# Mutations in a minibinder against HNS binding protein

The target was HNS binding protein.

Target sequence: MAKTLKLNVSFPMSVVVNTETCKGLEVARAAAREAIKQGTTNGNKRDFMLNVFASDKTTEEVLEIIIRSGVRQLVREELTREMTNDETRATVGDIKVSFEDSSVLARSCDCNACFECKIARGGSDE

Starting binder: QNSDSYLEESEDGKRIILHLRDGSKISIDKEKIKSIAELFLETSDQMKKLDGMSDYKKFLIYARYGREIAELFEEYQSQ

All structures and outcomes here were computed, not measured, by predicting each complex and scoring its interface.

## 1. Position 62

The first mutant changed Y to R at position 62, in binder helix 2, where tyrosine lay against target M49 and F53. Computed binding fell sharply, and the binder could not be placed reliably. These nonpolar neighbors probably tolerated a charge poorly.

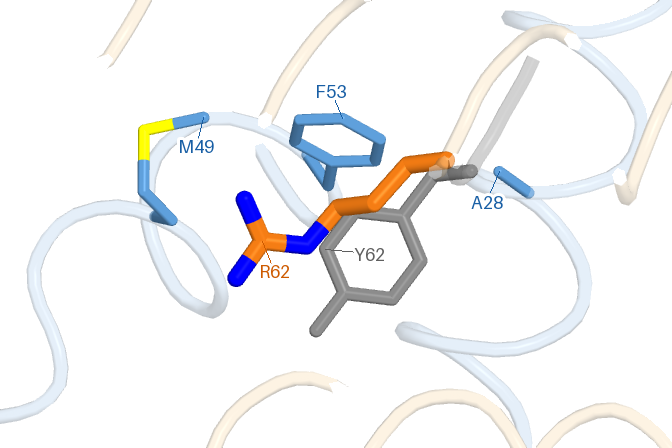
Y to R at position 62 near target A28, M49 and F53, with the old side chain gray, the new orange and the target blue. In every panel, a dashed line is a polar contact in that particular model; the text counts only contacts that most of the models share.

## 2. Position 62

The same tyrosine, beside target M49 and F53, was mutated from Y to M. Computed binding held level, and the baseline stayed. Methionine touched only F53, suggesting that a greasy side chain could serve without a ring.

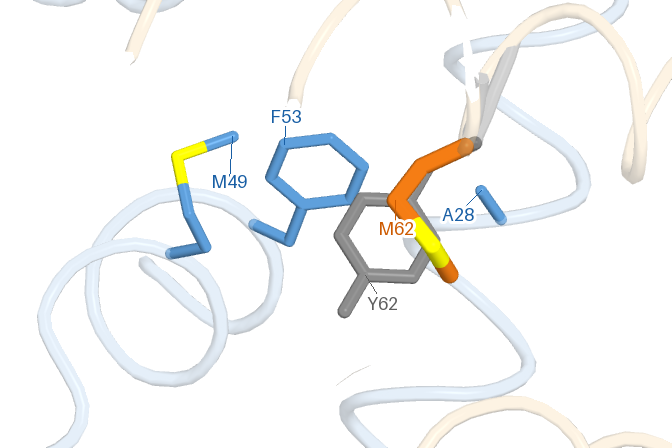
Y to M at position 62, with target A28, M49 and F53.

## 3. Position 21

R to W at position 21 replaced a binder loop residue that only grazed target T59. The mutant was superior by the score and became the baseline. Tryptophan rested against target C22 and K23, its broad ring probably covering surface that arginine had left exposed.

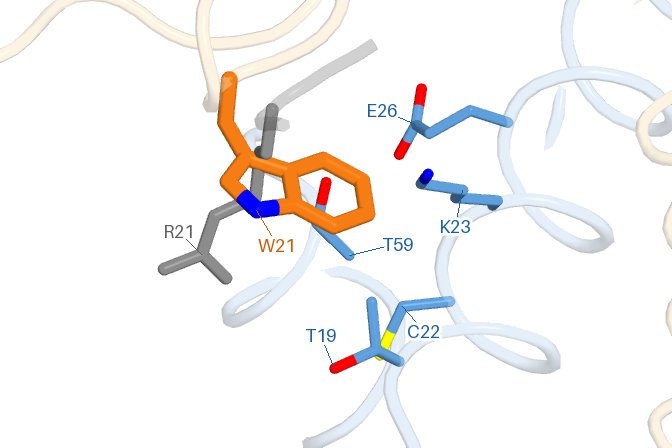
R to W at position 21, with target T19, C22, K23, E26 and T59.

## 4. Position 62

Y to E at position 62 put an acid where tyrosine met target M49 and F53. This was far inferior by the score, with no dependable binding geometry. Both charge signs had now fared badly, pointing to the cost of stripping water from a charged group in a nonpolar site.

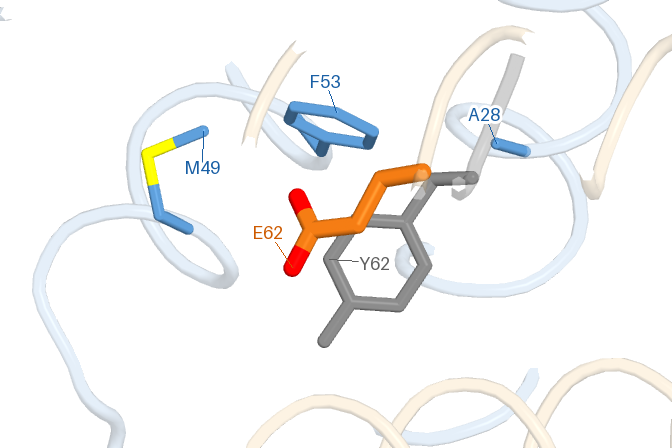
Y to E at position 62, with target A28, M49 and F53.

## 5. Positions 52 and 59

This mutant paired G to L at position 52 with F to L at position 59. The loop glycine had brushed target E77, while the helix 2 phenylalanine nestled among target T21, L25, L63 and I66. Computed binding dropped steeply, and the binder's placement became uncertain. Leucine may have strained the loop, underfilled the ring's pocket, or both.

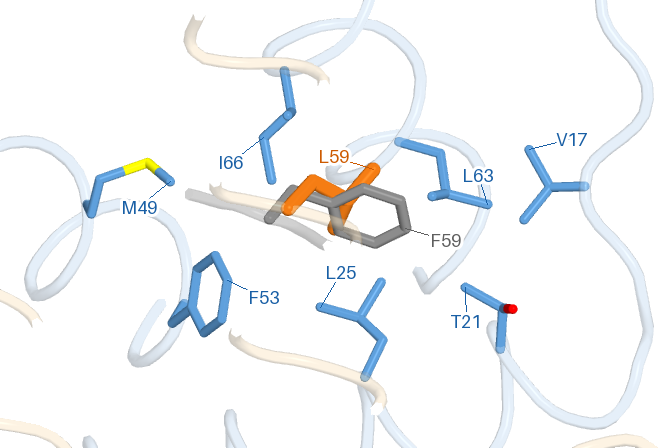
F to L at position 59, with target V17, T21, L25, M49, F53, L63 and I66.

## 6. Positions 29 and 44

D to P at position 29, in binder strand 3, came with S to L at position 44, in helix 1. The aspartate had no lasting target contact, and the serine hydrogen-bonded to target D47. Computed binding rose greatly, and both mutations entered the baseline.

Proline stayed off the interface, while leucine leaned against target N44, D47 and L50. Binder Y62 lost touch with target M49. Leucine may have buried more surface and proline may have stiffened the binder, but neither was tested alone.

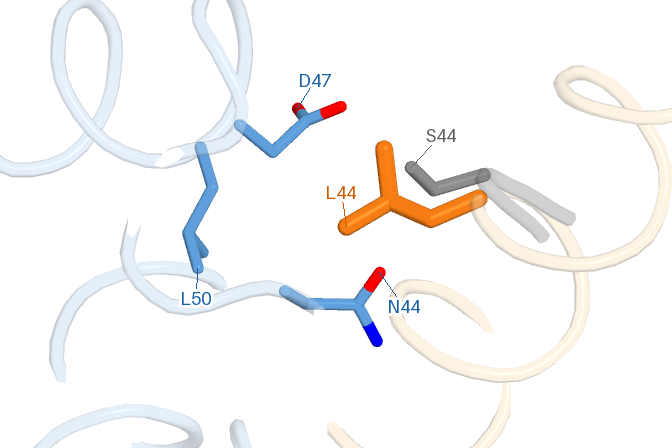
S to L at position 44, with target N44, D47 and L50.

## 7. Position 37

A to H at position 37 enlarged a helix 1 residue that sat against target A31, E34 and A35. The mutant was inferior by the score and was dropped. Histidine touched target A35 and T40, but binder F40, L41 and D45 lost contacts with target A32, A35 and N44, respectively. The ring probably wedged the helix away from a close fit.

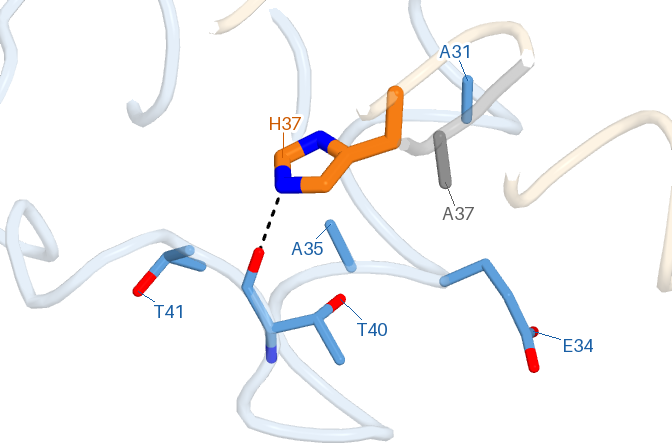
A to H at position 37, with target A31, E34, A35, T40 and T41.

## 8. Position 62

Next came Y to L at position 62, where tyrosine now touched only target F53. Computed binding went up, and this became the baseline. Leucine reached both M49 and F53, and binder K48 formed a salt bridge with target D47, though some contacts with target V27 and A31 lapsed. A wholly nonpolar side chain may have suited the patch better than one bearing a hydroxyl.

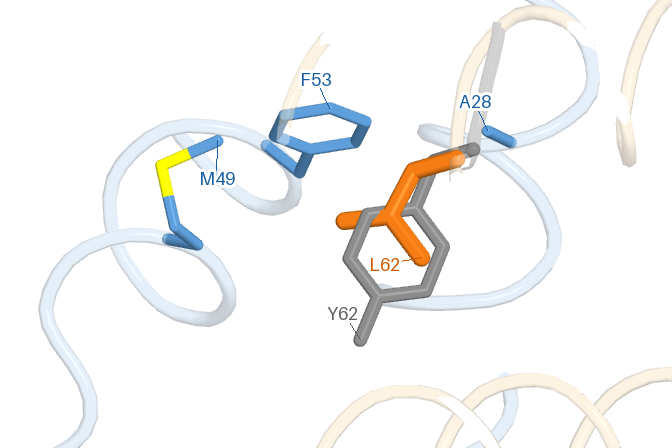
Y to L at position 62, with target A28, M49 and F53.

## 9. Position 4

D to L at position 4 altered a binder loop residue that touched target T58 and hydrogen-bonded to T59, including its backbone. The score was essentially unchanged, as was the baseline. Leucine kept only the T58 contact, so the hydrogen bonds appeared dispensable, perhaps because water could replace them.

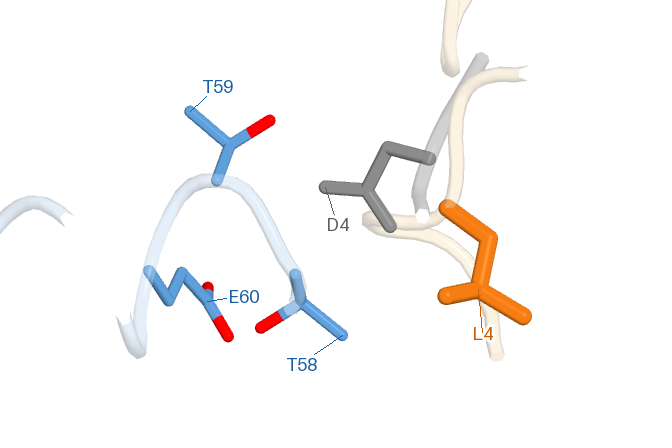
D to L at position 4, with target T58, T59 and E60.

## 10. Positions 33 and 59

I to V at position 33 accompanied F to Y at position 59. The helix 1 isoleucine adjoined target E34, and the phenylalanine occupied the pocket of target T21, L25, L63 and I66. By the score, the pair was far inferior and was discarded.

Valine still met E34, but tyrosine shifted to target M49 and I66, and binder D55 lost its hydrogen bond to target S69. A hydroxyl unsuited to the pocket seemed the likelier cause, although valine's share was unknown.

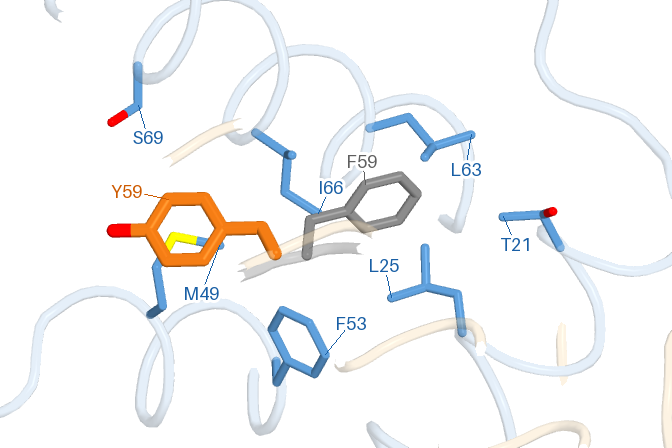
F to Y at position 59, with target T21, L25, M49, F53, L63, I66 and S69.

## 11. Positions 59 and 63

Helix 2 received F to L at position 59 and A to G at position 63. The phenylalanine had filled the same pocket, while the alanine skimmed target T21, G24 and L25. Computed binding went down, so neither was kept.

Leucine touched target F53, L63 and I66 but missed T21 and L25, and glycine made only faint contact. Poorer filling or a glycine-loosened helix could explain the decline. The binder still had a defined placement, hinting that position 52 had contributed in mutant 5, though the baselines differed.

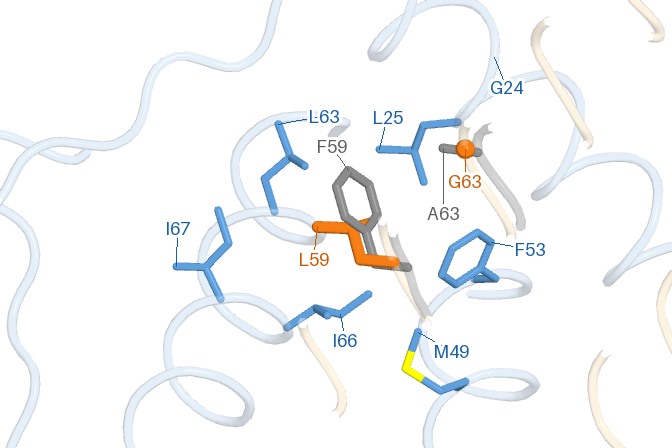
F to L at position 59 and A to G at position 63, with target G24, L25, M49, F53, L63, I66 and I67.

## 12. Position 62

L to F at position 62 put a ring where leucine touched target M49 and F53. The two were comparable by the score, and leucine stayed. Phenylalanine met only F53, so nonpolar character probably mattered more than reaching M49.

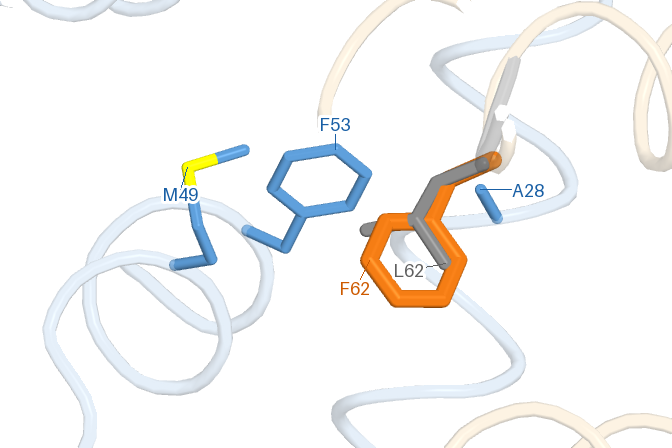
L to F at position 62, with target A28, M49 and F53.

## 13. Positions 66 and 67

G to A at position 66 was combined with R to W at position 67, both in helix 2. The glycine lay lightly against target G24, V27 and A28, and the arginine touched target E20. The mutant proved inferior by the score and was set aside.

Alanine met V27 and A28, while tryptophan hydrogen-bonded to E20 and covered target K23 and G24. However, binder I69 left V27, and binder E74 lost its salt bridge to K23. Added bulk or the loss of a positive charge near E20 may have outweighed the new contacts.

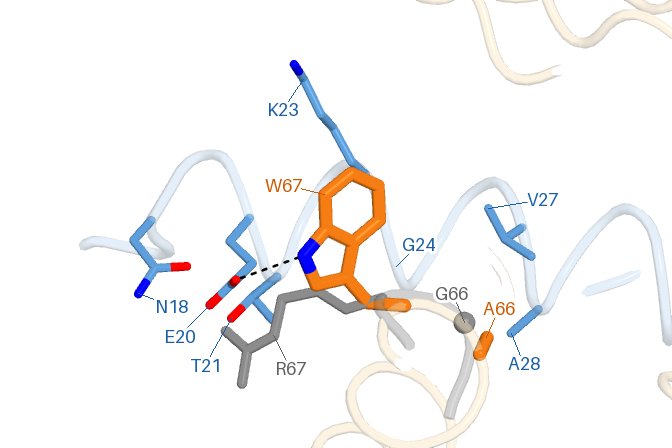
R to W at position 67 and G to A at position 66, with target N18, E20, T21, K23, G24, V27 and A28.

## 14. Position 4

D to N at position 4 neutralized the aspartate that touched target T58 and hydrogen-bonded to T59. Computed binding hardly moved, and the baseline stood. Like leucine, asparagine retained only T58, again suggesting that the charge and hydrogen bonds added little.

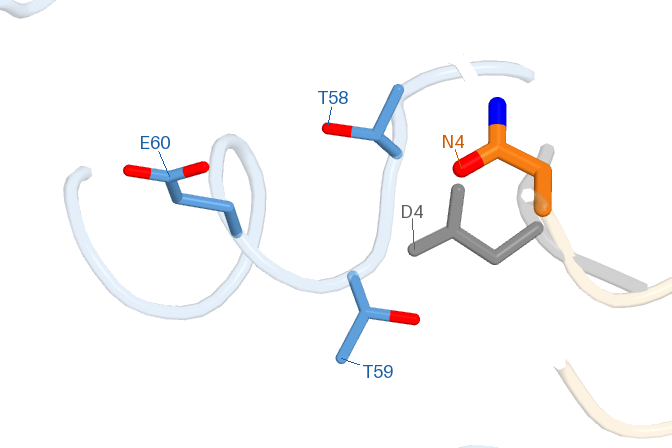
D to N at position 4, with target T58, T59 and E60.

## 15. Positions 4 and 33

This mutant carried D to H at position 4, beside target T58 and T59, and I to G at position 33, beside target E34. Computed binding went far down, and it was rejected. Neither new residue held a target contact, and binder L18 and L20 parted from target V27 and K23, respectively. Given the earlier tolerance at position 4, glycine weakening helix 1 seemed the likelier cause, though it was not isolated.

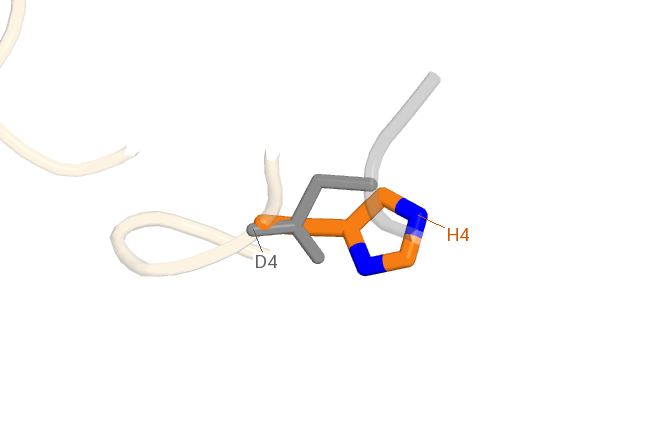
D to H at position 4, with the old binder laid onto the new pose and no target residue near enough to draw.

## 16. Positions 55 and 56

D to H at position 55 came with Y to L at position 56, early in helix 2. The aspartate had touched target F48 and M49 and hydrogen-bonded to S69, Q73 and S124, while the tyrosine lay against target I67. The result was far inferior by the score and was not retained.

Histidine kept F48, the S69 bond and a backbone bond to Q73, but lost M49 and S124. Leucine only grazed target G70. Either the thinner polar network or the missing tyrosine ring could have been responsible.

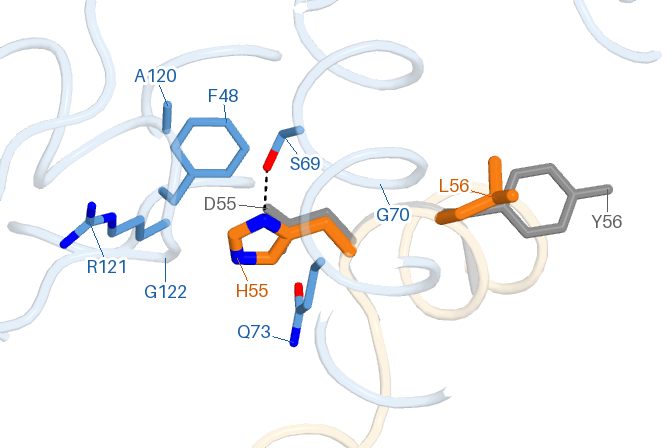
D to H at position 55 and Y to L at position 56, with target F48, S69, G70, Q73, A120, R121 and G122.

## What the predictions favored

The best design was mutant 8, carrying W21, P29, L44 and L62. It was far superior to the start by the score, with a confidently predicted interface.

Final binder: QNSDSYLEESEDGKRIILHLWDGSKISIPKEKIKSIAELFLETLDQMKKLDGMSDYKKFLILARYGREIAELFEEYQSQ

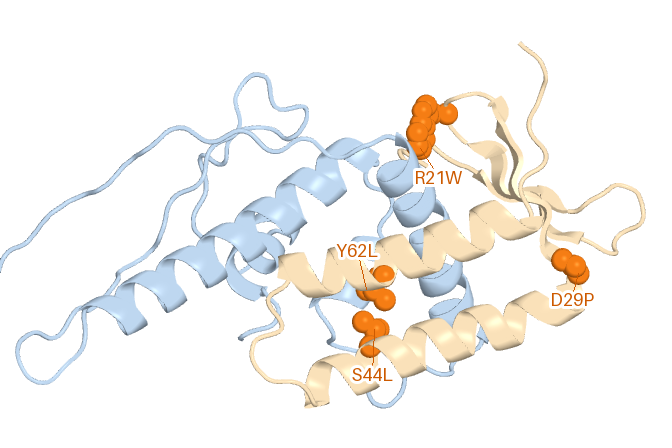
The final complex, with the target pale blue, the binder pale orange and side chains differing from the start as orange spheres.

The predictions favored a nonpolar core: binder F59 among target T21, L25, L63 and I66, and leucine or phenylalanine at position 62 against target F53. Binder F40 also met F53 but was never varied. Tryptophan at position 21 helped beside target C22 and K23. P29 and L44 were supported only as a pair, and neither showed a firm target contact in the final model.

Binder D55, hydrogen-bonded to target S69, Q73 and S124, appeared worth keeping along with Y56, as did a small residue at position 37. Position 4 accepted leucine or asparagine. The predictions disfavored charge at position 62 and histidine at position 37. Evidence from paired mutations also cautioned against replacing F59, putting glycine at helical positions 33 or 63, and adding bulk at positions 52, 66 or 67.